# Editing a nanobody against an ATP-cone protein

Let's begin with a glycine. It sits near the start of a helix, between two glutamates, and with no side chain it leaves the backbone open to a partner. It belongs to our target, an ATP-cone domain-containing protein from Candidatus Saccharibacteria. The structures and outcomes ahead are computed predictions, plausible but untested by experiment.

Target sequence: MVDTMLVKRGGGLEAYDPAKLRSSLAAACKSVRAPEGEAETSAALAVARVERWLMGRPEVTTADIRRKAAEALVVYNPEAAYIYQQHKNIS

Starting nanobody: QVQLQESGGGLVQPGGSLRLSCAASGSTSSIKYMGWYRQPPGKQREWVATILSDGEIAYADSVKGRFAISRDNAKNTVYLQMNDLKPEDTAVYYCNAGWSGGESWGQGTQVTVSS

Numbering runs sequentially along each chain, rather than by an antibody scheme. Our glycine is the target's Gly37. At the start, the binder's Tyr33 and Tyr37 lay against it, and Glu103 in CDR3 hydrogen-bonded to its backbone. Farther along the helix, the binder's CDR2 covered target Thr41 and Leu45. Every edit was made on the binder.

## Gly102 to Glu

Changing Gly102 to Glu ranked better and gave us a new running best. This CDR3 position only grazed target Pro35, before and after. Next door, however, the backbone of binder Gly101 gained a hydrogen bond to target Glu38. Replacing a flexible glycine may have settled the loop.

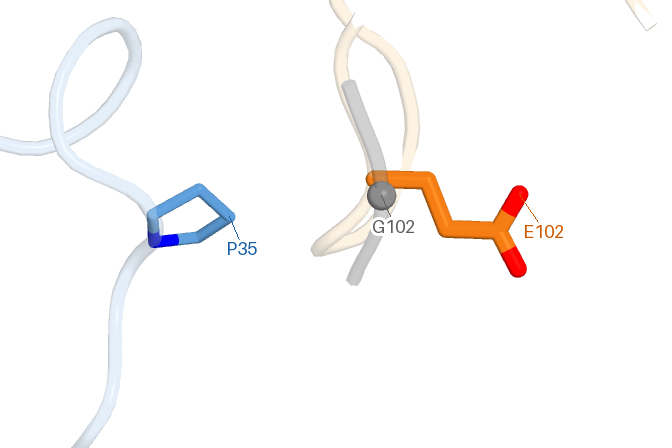
Gly102 to Glu beside target Pro35, with the old residue in gray, the new in orange and the target in blue. Dashes in these pictures mark polar contacts in a single prediction; the description keeps to bonds found in a majority of the models.

## Tyr33 to Phe

Tyr33 to Phe, in CDR1, was predicted to be neutral, so tyrosine stayed. The ring still covered target Gly37, Glu38 and Thr41, but the hydrogen bond to the Glu38 backbone left with the hydroxyl. Binder Glu103 picked up a bond to that backbone, perhaps compensating.

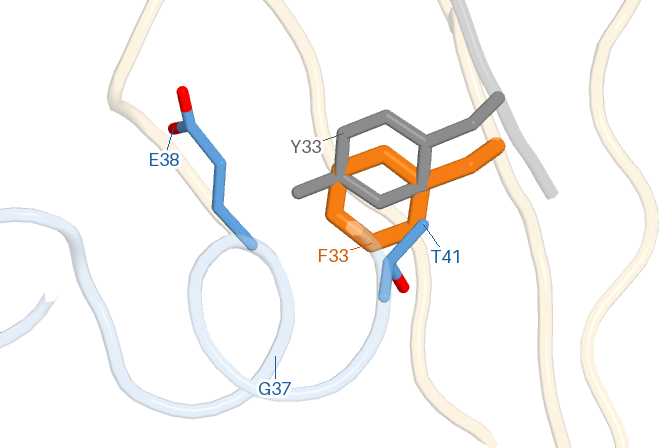
Tyr33 to Phe with target Gly37, Glu38 and Thr41.

## Thr50 to Ile and Gly101 to Tyr

Together, Thr50 to Ile and Gly101 to Tyr ranked about level with the running best, and neither was kept. In CDR2, isoleucine rested on target Thr41 as threonine had. In CDR3, tyrosine preserved the backbone bond to target Glu38 and reached the target's Arg33, Ala34 and Pro35. Notice that extra contact brought no net gain, though the edits could have offset each other.

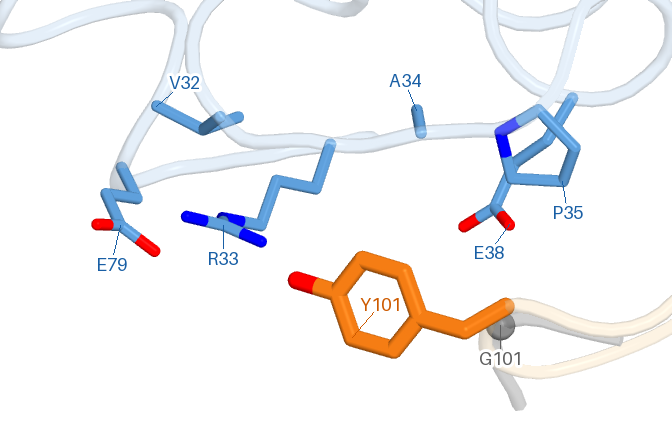
Gly101 to Tyr near target Arg33, Ala34, Pro35 and Glu38.

## Asn96 to Thr

With Asn96 to Thr, the modelled interaction got weaker. The asparagine, at the base of CDR3, had just brushed target Gly37, while threonine made no lasting contact. Binder Glu103 also lost its hydrogen bond to the backbone of target Glu36, so the cost may have been indirect.

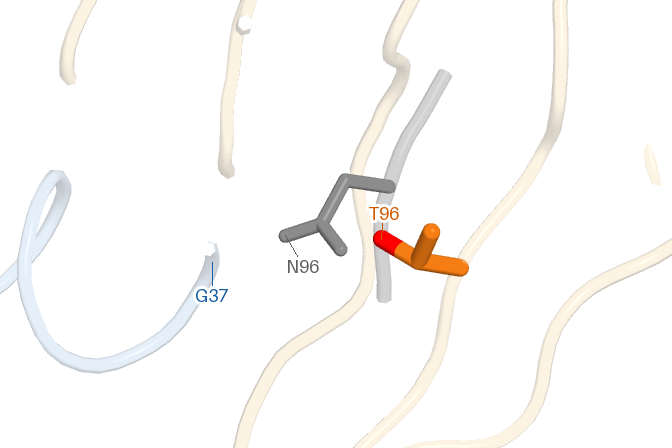
Asn96 to Thr beside target Gly37.

## Glu56 to Tyr and Glu103 to Tyr

The variant carrying Glu56 to Tyr and Glu103 to Tyr ranked far worse. Glu56, in CDR2, had hydrogen-bonded to target Tyr76, and Glu103 to the backbone of target Glu36 and Gly37. The variant could not be placed reliably on the target, so we cannot describe new contacts or divide the blame.

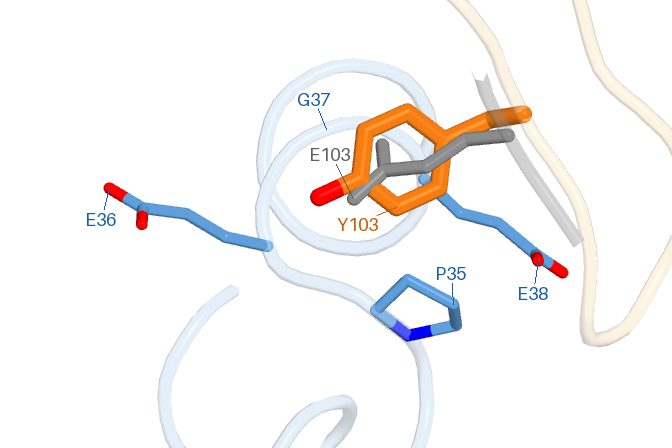
Glu103 to Tyr with target Pro35 through Glu38.

## Gly101 to Asp and Glu103 to Pro

Pairing Gly101 to Asp with Glu103 to Pro was predicted to be strongly deleterious. Again, no trustworthy binding arrangement emerged. Proline cannot reproduce glutamate's side-chain hydrogen bonds, and aspartate brought negative charge to a position that had bonded to target Glu38. Either could have hurt.

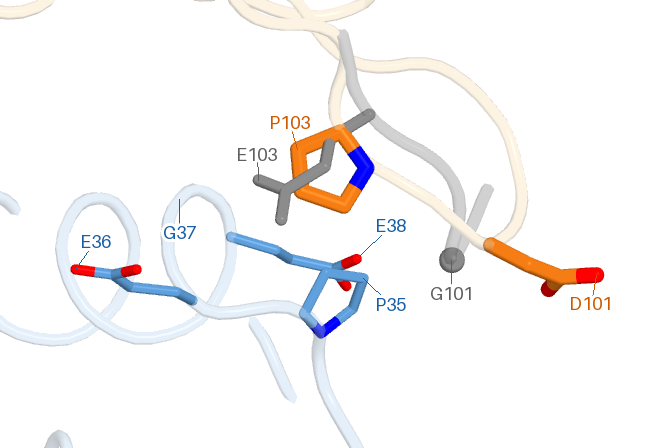
Gly101 to Asp and Glu103 to Pro, overlaid on the earlier pose, with target Pro35 through Glu38.

## Ile57 to Leu and Asn96 to Lys

Ile57 to Leu in CDR2, combined with Asn96 to Lys, made the modelled interaction much weaker. The original residues had only skimmed target Leu45 and Gly37, respectively, and the variant's placement was uncertain. A long, charged lysine might fit poorly beside the helix, but this pair did not isolate it.

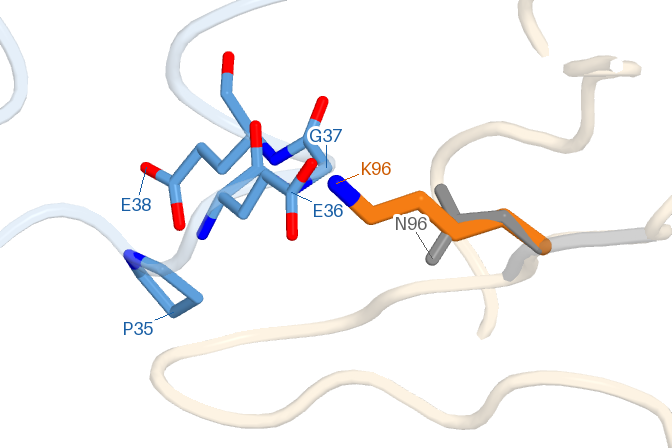
Asn96 to Lys, superimposed on the earlier pose, with target Pro35 through Glu38.

## Glu103 to Leu

On its own, Glu103 to Leu ranked far worse. Glutamate had lain against target Pro35 while bonding to the backbone just beyond, and with leucine the binder found no dependable position. The first turn of a helix exposes backbone NH groups that suit a carboxylate, and leucine's inability to pair with them probably explains the loss.

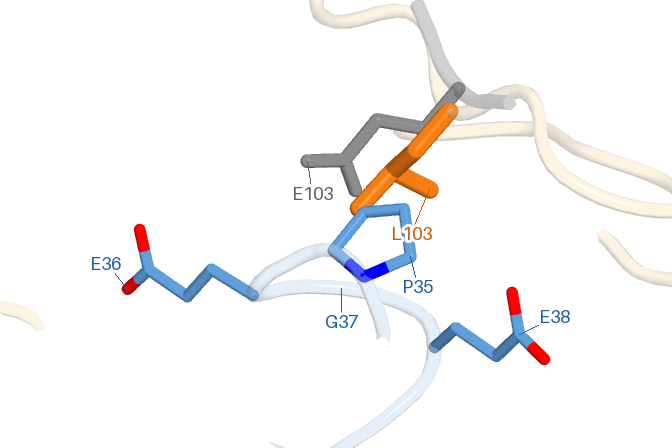
Glu103 to Leu, overlaid on the earlier pose, with target Pro35 through Glu38.

## Thr28 to Ile and Glu102 to Ser

With Thr28 to Ile and Glu102 to Ser, the nanobody was predicted to bind more tightly, and both edits entered the running best. Position 28, in CDR1, made no persistent target contact either way, and position 102 still only grazed target Pro35. Binder Ala58 gained contact with target Ala44, but the contacts do not reveal which edit helped, or why.

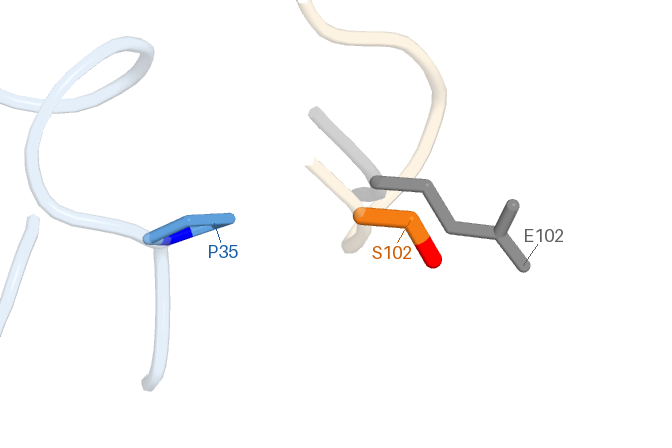
Glu102 to Ser beside target Pro35.

## Leu52 to Val

Shortening Leu52 to Val left the ranking essentially unchanged, and leucine stayed. Both side chains reached target Leu45 from CDR2, which may be why the swap was tolerated. A salt bridge between binder Lys64 and target Glu51 disappeared without evident cost.

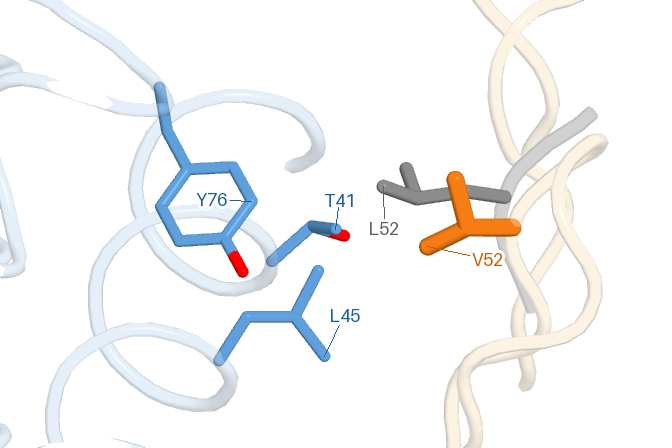
Leu52 to Val with target Thr41, Leu45 and Tyr76.

## Glu103 to Thr

After Glu103 to Thr, the design was predicted to bind far more weakly. Threonine still touched target Pro35, but the hydrogen bonds to the backbone of target Glu36 and Gly37 were gone. Apparently, being polar and meeting the proline were not enough.

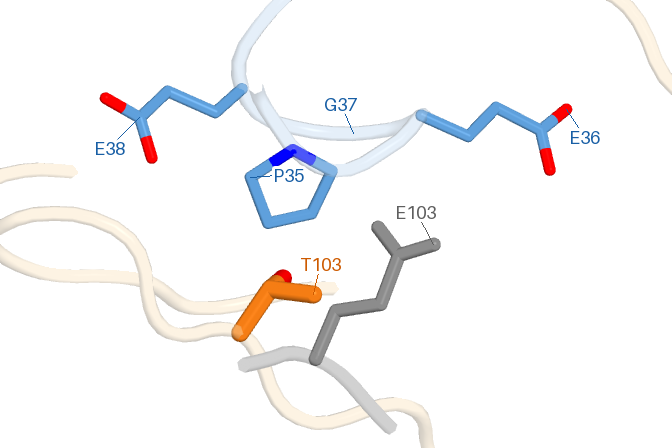
Glu103 to Thr with target Pro35 through Glu38.

## Glu56 to Leu and Glu103 to Asp

Glu56 to Leu plus Glu103 to Asp ranked far worse. Leucine gave up the contact with target Leu45 and the hydrogen bond to target Tyr76. Aspartate stayed against target Pro35 but missed the backbone bonds, although binder Tyr37 gained one to target Gly37. Aspartate is one carbon shorter than glutamate, suggesting that reach matters, though either edit may have contributed.

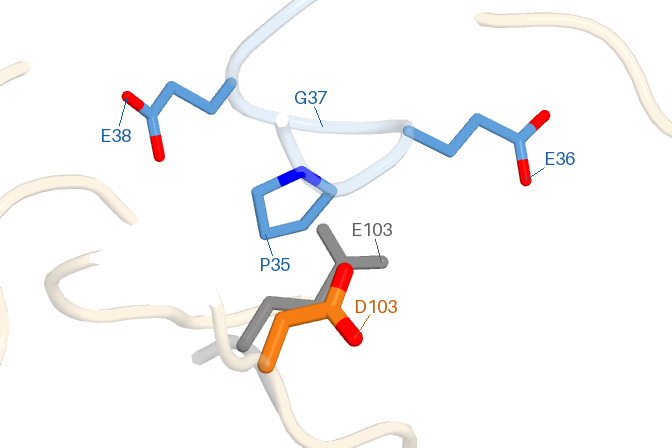
Glu103 to Asp with target Pro35 through Glu38.

## Leu52 to Tyr

The modelled interaction got stronger with Leu52 to Tyr, and this variant became the running best. Where leucine had met only target Leu45, tyrosine spanned target Thr41, Leu45 and Tyr76. Recall that valine was neutral here. The broad ring seems to have covered surface that both smaller side chains left open.

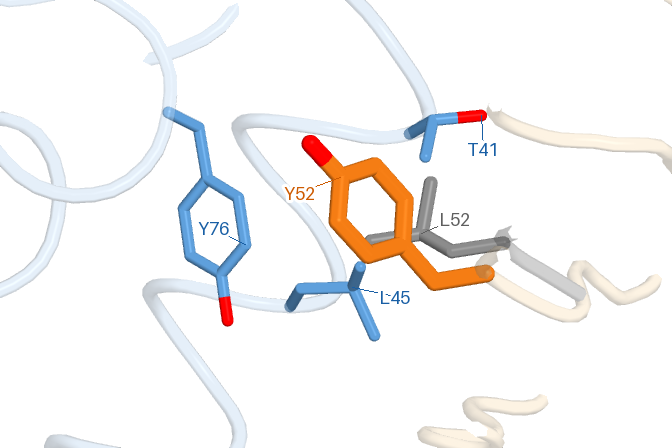
Leu52 to Tyr with target Thr41, Leu45 and Tyr76.

## Thr50 to Lys

Thr50 to Lys was predicted to be highly deleterious. Threonine had hydrogen-bonded to target Thr41 and nestled against it and Leu45, whereas lysine yielded no reliable complex. Since isoleucine was tolerated earlier, albeit in a pair, length and charge are likelier culprits than the missing hydroxyl.

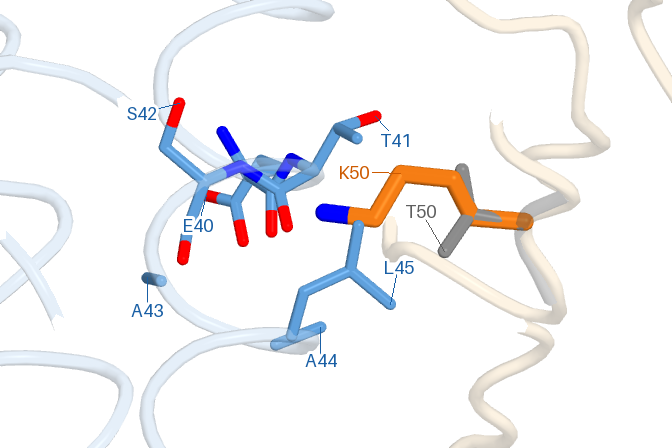
Thr50 to Lys, superimposed on the earlier pose, with target Glu40 through Leu45.

## Asn96 to Trp

Enlarging Asn96 to Trp ranked worse. In place of a glancing touch on target Gly37, tryptophan pressed against the target's Gly37, Glu38 and Thr41. Meanwhile, binder Tyr33 lost its contact with target Gly37 and its bond to the Glu38 backbone, engaging target Ser42 and Leu45 instead. Binder Trp47 also parted from target Arg22. The bulky ring probably made room at its neighbours' expense.

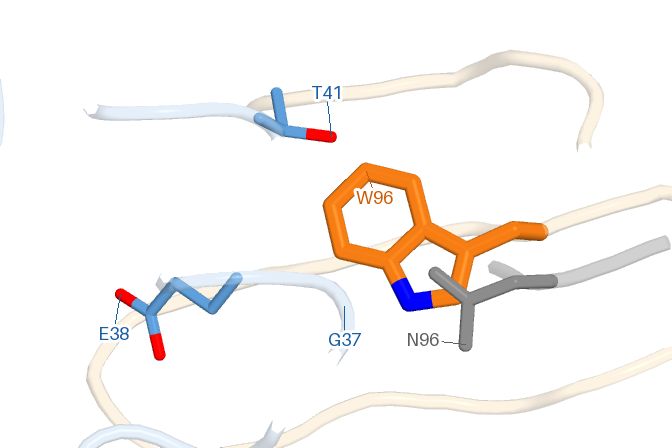
Asn96 to Trp with target Gly37, Glu38 and Thr41.

## Ile57 to Lys

Ile57 to Lys was predicted to be neutral and was not carried forward. Either residue merely skimmed target Leu45, suggesting a peripheral position with room for a charge.

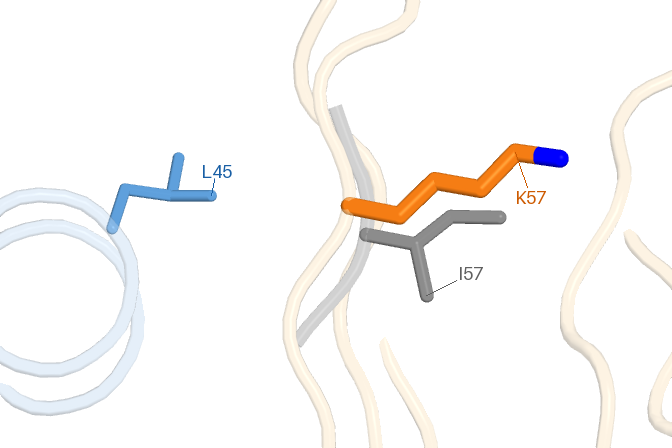
Ile57 to Lys beside target Leu45.

## Thr28 to Ile, Leu52 to Tyr and Gly102 to Ser

The best design overall differed from the start by Thr28 to Ile, Leu52 to Tyr and Gly102 to Ser, the last by way of glutamate. It ranked far better than the starting nanobody, and its interface was predicted with confidence.

Final sequence: QVQLQESGGGLVQPGGSLRLSCAASGSISSIKYMGWYRQPPGKQREWVATIYSDGEIAYADSVKGRFAISRDNAKNTVYLQMNDLKPEDTAVYYCNAGWSGSESWGQGTQVTVSS

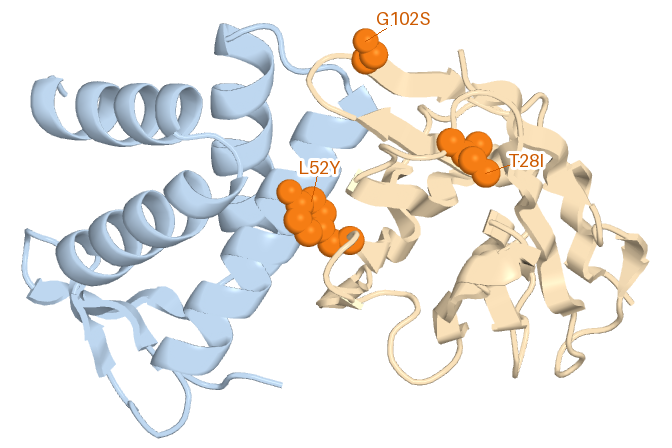
The final complex, with the target in pale blue, the binder in pale orange and the side chains that differ from the start as orange spheres.

So what does this target want? Above all, the predictions favor glutamate at binder position 103, reaching the backbone of target Glu36 and Gly37. Every variant that replaced it, alone or in a pair, ranked far worse. They also favor tyrosine at 52, across target Thr41, Leu45 and Tyr76, an aromatic ring at 33, over our glycine, and a compact, uncharged residue at 50. Asparagine was preferred at 96, and both improvements involving 102 put something other than glycine there.

Around that core, binder Glu56 ended up hydrogen-bonded to target Tyr76 and salt-bridged to target Arg49, though its contribution was never isolated. The unedited framework also took part: Arg45 and Trp105 met target Glu36, Tyr37 met target Glu40, and Trp47 met target Arg22 and Ala44.

The predictions argue against lysine at binder position 50, bulk at 96, and any edit that costs Glu103 its hold on the start of the target's helix.